Student: Our target is a HemN C-terminal domain-containing protein from Chloroflexota, possibly a single domain of it, and the binder is an antibody Fv.

Target: MNEKIGPELQLSETVILGLRLSEGIEAVEIQRRFGIDLLRQYRQQVAEAVSLGLLECAGSRIRLTRKGRLLGNEVFWRFLPE

Starting design: VH: QVQLQQSGAELVKPGASVKLSCKASGYAFTSLFAYWVKQRPGQGLEWIGEIFIRFEYTNFNEKFKSKATLTVDKSSSTAYMQLSSLTSEDSAVYYCTRYGRRIYWGQGTLVTVSA VL: DIQMTQSPASLSVSVGETVTITCRASENIDNSVAWYQQKQGKSPQLLVYAADNLEDGVPSRFSGSGSGTQYSLKINSLQSEDFGSYYCQHQSVDTVTFGGGTKLEIK

Predicted complex (target, then binder):
């Protein structure tokens, strides 16, 4: 049975997969692909994860810290749709 | 709710291959990928590897990299693990899981390798 | 790769006793530890995640603790349904490693 996923879930999966990779995600690229300002869309989630030392931002690039890679699931569920 | 149904027990000969399946039903948005676990009789749990369901991106325990192949059929929401060049060391129960926000386990598939 | 050393390998105890199972990680893993229960003939079930967070539906007699390289699962006032095997697990974005397991048996 084929399952179609909505744009919101597709965005979430792209973010989560990108964060699992060592290079992280580039907000400019997300804007290009989805038409969405990633750092505005996930402002609360990113800010919280940065304050917990799980994410780091360098310009528009977001990646997991060493602590974030150890605690990846604590980061990932923040980006799933309600 | 998510339910994982694994394929039935396998009795196979040394040197053969076997392909195990794990079908998810009752989809949950938090089930992003699957991983597989090996458990020999009376022994502990060993992680084999994982696959991202929608991207077919895999990550393996190095011990199993040449033994196991992971694939997925997105149309049926079924994950597969093929075990190759079977030996008696491969006789075990194999579990699949699906996880994201929550973790779900299949019931296990017994593989018996016997001459 | 990170290794998880679990002890004891087995433990014989009576209903009502308090049990502590430990895991040592080969390096600091910043609380990235889960604990699983496996009853005979069944698949593993999650008890604790991120070292000390109890999974929904798990009885409060279970608790996790620890930091750095040392982690513990504690079962207060053991019940008859608690016998089985217990595993610690480290899961990062790169790898998953289980401890060797602890078989909890009736004395």
């Amino acid at each position: 049975m084929n399952e179609k996923i909505g744009p919101e879930l597709q965005l979430s999966e792209t973010v989560i997969l990108g964060l699992r990779l060592s290079e992280g995600i580039e907000a400019v690229e997300i804007q290009r692909r989805f038409g969405i300002d990633l750092l505005r869309q996930y402002r609360q989630q990113v800010a919280e994860a940065v304050s917990l030392g799980l994410l780091e931002c360098a310009g528009s690039r977001i990646r997991l810290t060493r602590k974030g890679r150890l605690l990846g699931n604590e980061v990932f569920w923040r980006f799933l749709p309600e | 709710q998510v339910q994982l149904q694994q394929s039935g027990a396998e009795l196979v000969k040394p040197g053969a291959s076997v392909k195990l399946s794990c079908k998810a039903s009752g989809y949950a948005f938090t089930s992003l990928f699957a991983y597989w676990v090996k458990q020999r009789p009376g022994q502990g749990l060993e992680w084999i590897g994982e696959i991202f369901i929608r991207f077919e991106y895999t990550n393996f325990n190095e011990k199993f990299k040449s033994k196991a192949t992971l694939t997925v059929d997105k149309s049926s929401s079924t994950a597969y693990m093929q075990l190759s060049s079977l030996t008696s060391e491969d006789s075990a129960v194999y579990y699949c899981t699906r996880y994201g926000r929550r973790i779900y386990w299949g019931q296990g598939t017994l593989v018996t390798v016997s001459a | 790769d990170i290794q998880m050393t679990q002890s004891p390998a087995s433990l014989s105890v009576s209903v009502g006793e308090t049990v502590t199972i430990t895991c040592r990680a080969s390096e600091n893993i910043d609380n990235s530890v889960a604990w699983y229960q496996q009853k005979q003939g069944k698949s593993p079930q999650l008890l604790v995640y991120a070292a000390d967070n109890l999974e929904d539906g798990v009885p409060s007699r279970f608790s996790g603790s620890g930091s750095g390289t040392q982690y513990s699962l504690k079962i207060n006032s053991l019940q008859s349904e608690d016998f089985g095997s217990y595993y610690c697990q480290h899961q990062s974005v790169d790898t998953v490693t289980f401890g060797g397991g602890t078989k909890l048996e009736i004395k």

How does it sit?

Tutor: All structures and outcomes here are computed, with no experiment behind them. Numbering is sequential along the heavy chain (HC), light chain (LC) and target.

HC Leu32, Phe52, Phe55 and Tyr57 cover a patch including target Glu13, Ile16, Leu17 and Leu21. HC Arg54 forms a salt bridge with target Glu13, and HC Glu50 with target Arg20. LC Ser32 and Val93 hydrogen-bond to the backbone of target Leu70 and Arg69, respectively, while LC Glu27 and Asp94 pair with target Arg66 and Arg69.

Student: What happens with LC D30T, Y49H and S92T?

Tutor: They are predicted to be tolerated, leaving the baseline unchanged. LC residue 30 shifts from target Lys67 to Leu71, residue 92 still touches target Leu70, and framework residue 49 has no lasting contact either way.

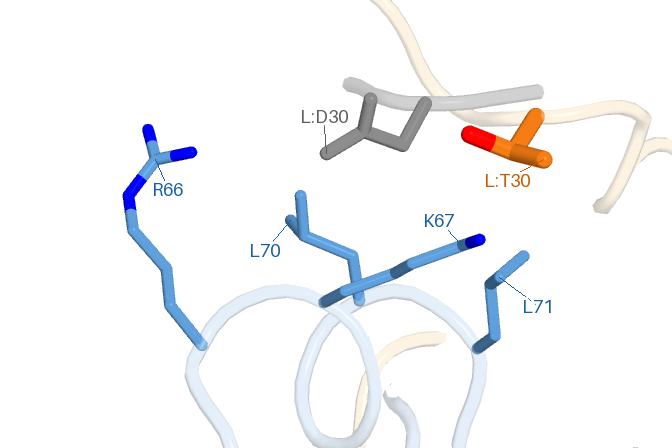
LC D30T near target Lys67 and Leu71, with the old side chain gray, the new one orange and target residues blue. Only one of the repeated predictions is pictured each time, with dashes for its possible hydrogen bonds; some don't hold up in repeat predictions, and the text doesn't count them.

Student: And HC F29T and Y57F with LC S92W?

Tutor: This candidate ranks far worse and cannot be placed reliably. LC Ser92 lies against target Leu70, where tryptophan may be too bulky, but HC Tyr57 also loses its hydroxyl, so the cause is uncertain.

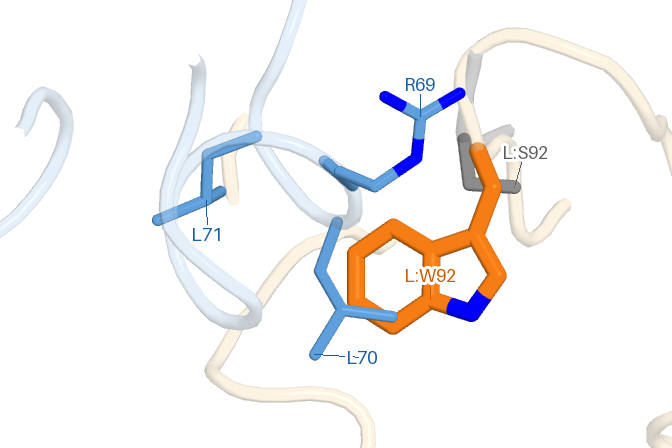
LC S92W overlaid on the baseline pose, near target Arg69, Leu70 and Leu71.

Student: What about HC E50Q and Y57W with LC S92Y?

Tutor: The predicted effect is strongly negative, with no dependable pose. Glutamine lacks the charge that pairs HC Glu50 with target Arg20, and larger side chains might crowd target Leu17 and Leu70. Any of these could matter.

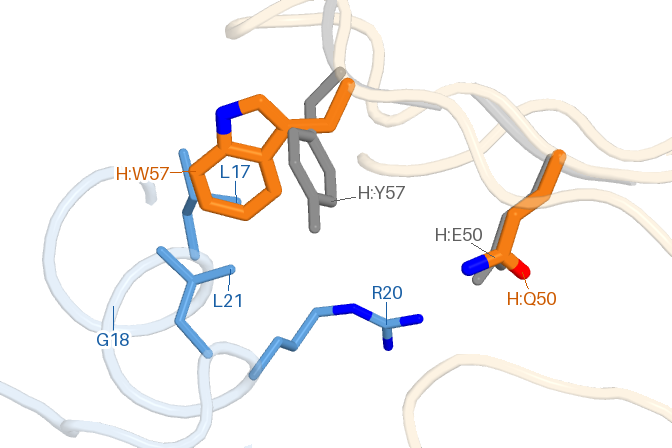
HC Y57W and E50Q overlaid on the baseline pose, near target Leu17, Arg20 and Leu21.

Student: Suppose we combine HC F33D and LC D30W.

Tutor: That is predicted to impair binding, and the placement becomes uncertain. HC Phe33 rests against target Arg20, and LC Asp30 against target Lys67. Burying a charge at the former or fitting tryptophan at the latter may be costly.

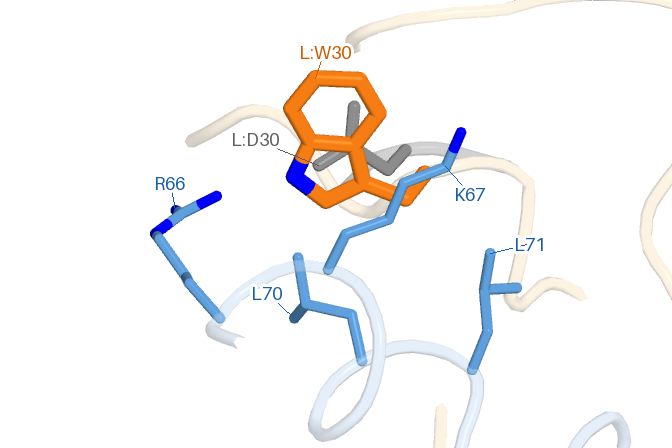
LC D30W overlaid on the baseline pose, near target Lys67, Leu70 and Leu71.

Student: How does LC S32F fare alone?

Tutor: It is predicted to be highly damaging, leaving no trustworthy pose. The serine hydrogen-bonds to target Leu70's backbone and nestles against Leu71. Phenylalanine's side chain cannot make that bond and probably lacks room.

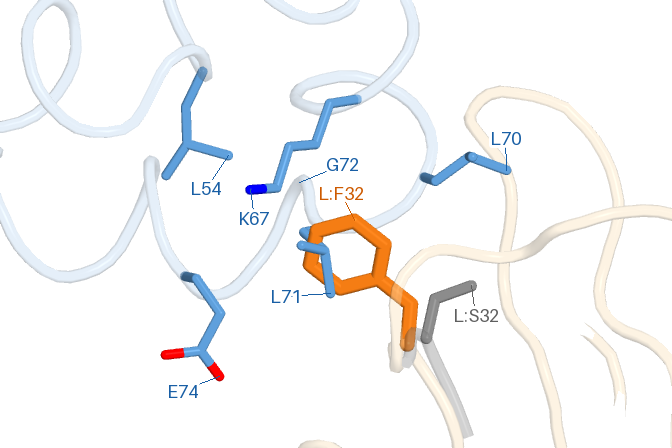
LC S32F overlaid on the baseline pose, near target Leu70, Leu71 and Glu74.

Student: And HC F33S with LC A50S?

Tutor: The pair ranks about level, so the baseline stays. HC residue 33 loses its contact with target Arg20, while LC residue 50 only grazes target Glu74 before and after. The phenylalanine ring seems dispensable here.

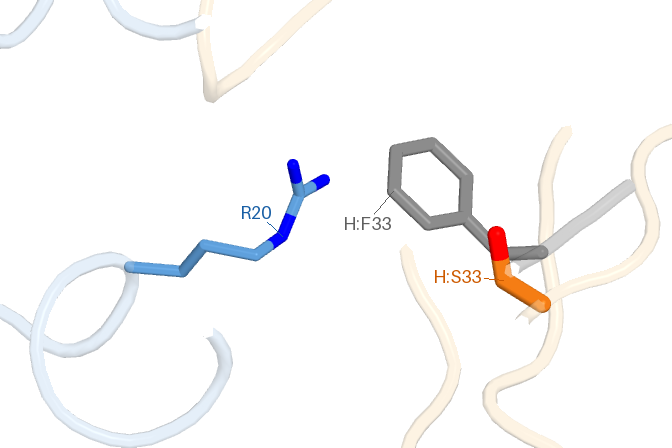
HC F33S beside target Arg20.

Student: What do LC E27D and D94N do?

Tutor: This candidate is predicted to bind worse, and its pose is unclear. Both substitutions affect salt bridges: the shorter aspartate may not reach target Arg66, and asparagine offers target Arg69 no charge.

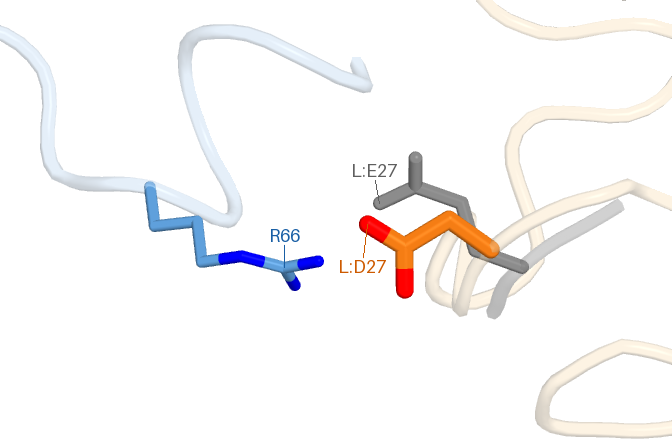
LC E27D beside target Arg66.

Student: What about HC F29R and F55M?

Tutor: They are predicted to improve binding greatly and become the baseline. HC Phe29 has no stable target contact, whereas arginine reaches target Leu9 and forms a salt bridge with Glu3. HC Met55 keeps target Leu17 but drops Glu13. The added reach is a plausible explanation, though neither substitution appears alone.

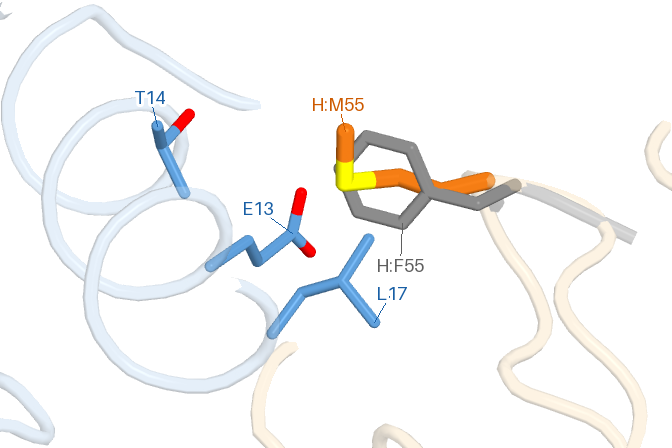
HC F55M near target Glu13, Thr14 and Leu17.

Student: From there, HC L32I and R54W?

Tutor: The candidate ranks worse. HC Ile32 trades target Glu13 for Ile16 and keeps Leu80. HC Trp54 touches target Gln10 and makes a backbone hydrogen bond with Glu13, but arginine's salt bridge and its contact with target Ile5 disappear. The new contacts may not make up for that charge pair.

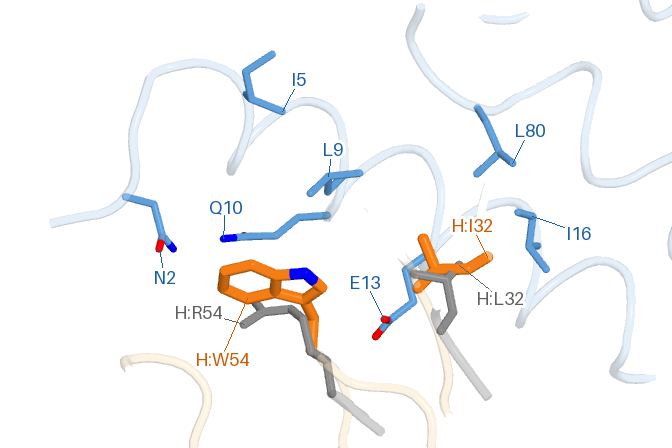
HC L32I and R54W near target Ile5, Gln10, Glu13, Ile16 and Leu80.

Student: And HC Y99T with LC V93Y?

Tutor: The pair is predicted to be very damaging, with no credible placement. Threonine removes the ring that meets target Asn73. LC Val93 sits against target Arg69 and Phe76, held by backbone hydrogen bonds that a bulky tyrosine could disrupt.

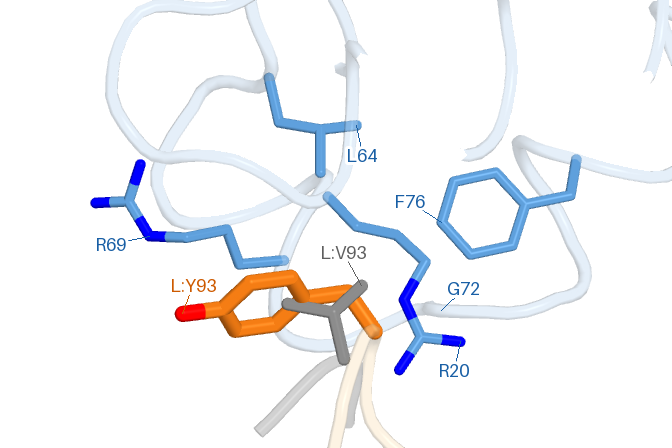
LC V93Y near target Arg20, Arg69 and Phe76.

Student: What does HC F52M do alone?

Tutor: It is predicted to be advantageous and joins the baseline. Methionine touches target Glu13 and Leu17 just as phenylalanine does. Meanwhile, HC Tyr57 gains packing and a hydrogen bond with target Arg20, and HC Tyr27 reaches target Glu3. The flexible side chain may let its neighbors settle closer.

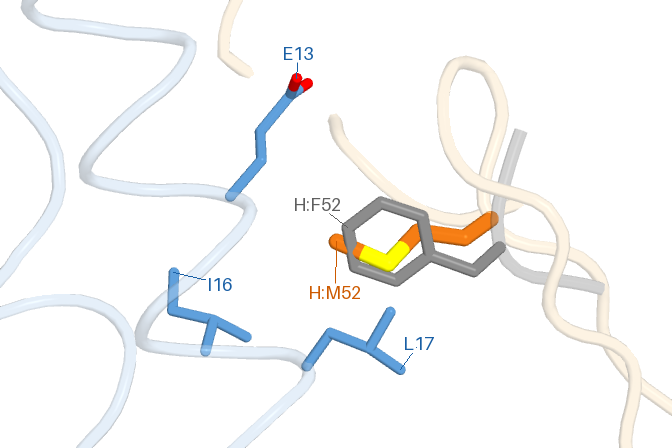
HC F52M near target Glu13, Ile16 and Leu17.

Student: How about LC S32T?

Tutor: It ranks much worse. Threonine keeps target Leu71 and adds Glu74, but loses the hydrogen bond to Leu70's backbone, although LC His90 picks one up. HC Tyr57 also loses target Arg20. Perhaps the branched side chain cannot aim its hydroxyl as serine does.

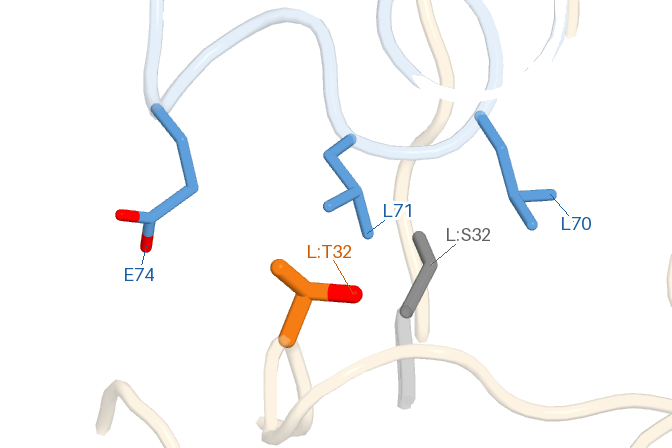
LC S32T near target Leu70, Leu71 and Glu74.

Student: And HC Y27A, Y57H and R101I?

Tutor: The predicted effect is sharply negative, and the pose is unresolved. HC Arg101 hydrogen-bonds to the backbone of target Trp77 and Leu80, which isoleucine's side chain cannot do. The tyrosines' contacts with target Glu3, Leu17 and Arg20 are also at stake, so no single cause is isolated.

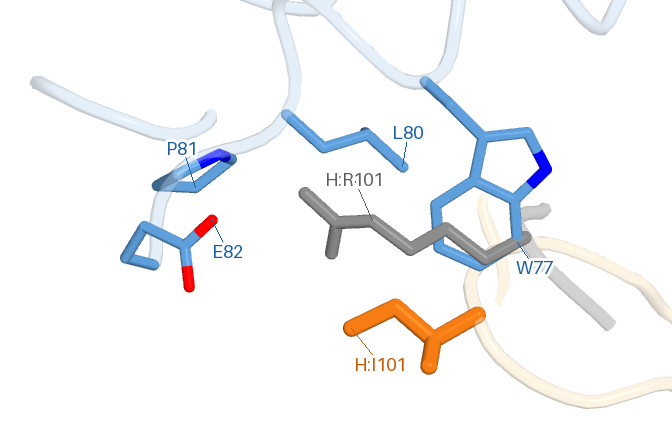
HC R101I near target Trp77, Leu80, Pro81 and Glu82.

Student: What about HC A28T with LC D30Y and S32N?

Tutor: This candidate is predicted to bind better and becomes the baseline. LC Tyr30 spreads across target Lys67, Leu70 and Leu71, where aspartate touches only Lys67. LC Asn32 preserves the hydrogen bond to target Leu70's backbone, and HC Thr28 merely brushes target Met1. Covering the leucines while retaining that bond may explain the gain, even as HC Tyr57 exchanges target Arg20 for Leu21.

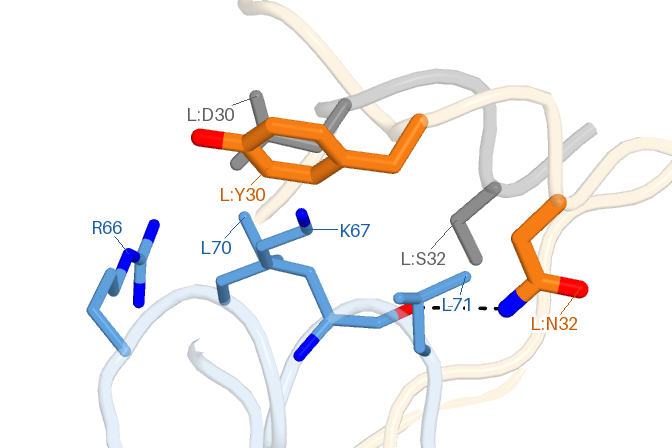
LC D30Y and S32N near target Lys67, Leu70 and Leu71.

Student: And LC N28D, Y30N and V93M?

Tutor: They are predicted to impair binding severely, so the baseline holds. LC residue 28 remains peripheral, Asn30 loses target Leu70, and Met93 keeps valine's contacts while adding packing against target Arg20. HC Phe33 and Tyr99 both lose target Trp77. Reduced hydrophobic coverage may contribute, but the contacts do not fully explain so large a drop.

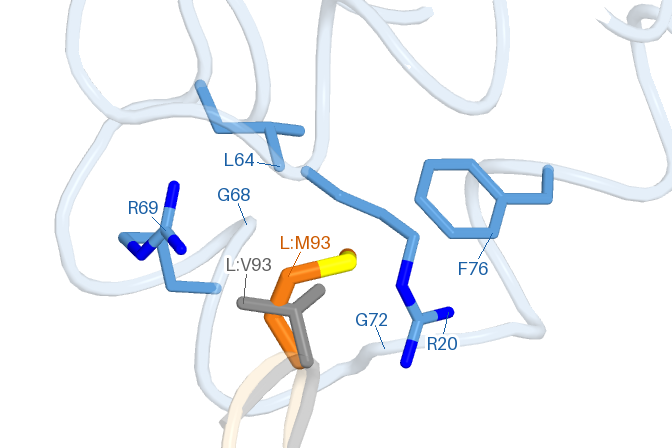
LC V93M near target Arg20, Leu64, Arg69 and Phe76.

Student: Which design ranks best overall?

Tutor: The one carrying HC A28T, F29R, F52M and F55M with LC D30Y and S32N. It ranks far better than the start and has a confidently predicted interface.

Final design: VH: QVQLQQSGAELVKPGASVKLSCKASGYTRTSLFAYWVKQRPGQGLEWIGEIMIRMEYTNFNEKFKSKATLTVDKSSSTAYMQLSSLTSEDSAVYYCTRYGRRIYWGQGTLVTVSA VL: DIQMTQSPASLSVSVGETVTITCRASENIYNNVAWYQQKQGKSPQLLVYAADNLEDGVPSRFSGSGSGTQYSLKINSLQSEDFGSYYCQHQSVDTVTFGGGTKLEIK

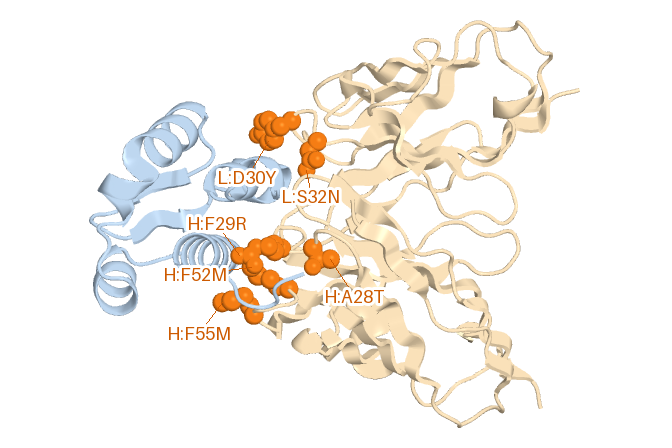
The final complex, with the target pale blue, the binder pale orange and the changed side chains as orange spheres.

Student: So what does this target want?

Tutor: The predictions favor flexible hydrophobic side chains at HC 52 and 55 over target Leu17, and tyrosine at LC 30 across target Leu70 and Leu71. LC 32 appears to need an unbranched hydrogen-bond donor for Leu70's backbone, such as serine or asparagine; avoid phenylalanine and threonine there.

They also favor keeping complementary charges: HC Glu50, Arg54 and Arg101 facing target Arg20, Glu13 and Glu82, and LC Glu27 and Asp94 facing target Arg66 and Arg69. Retain HC Arg29 by target Leu9, HC Tyr57 by Leu17 and Leu21, and HC Tyr99 by Trp77, and keep LC 92 and 93 compact, avoiding large rings. Apart from HC 52 and LC 32, these preferences come from combined substitutions and remain tentative.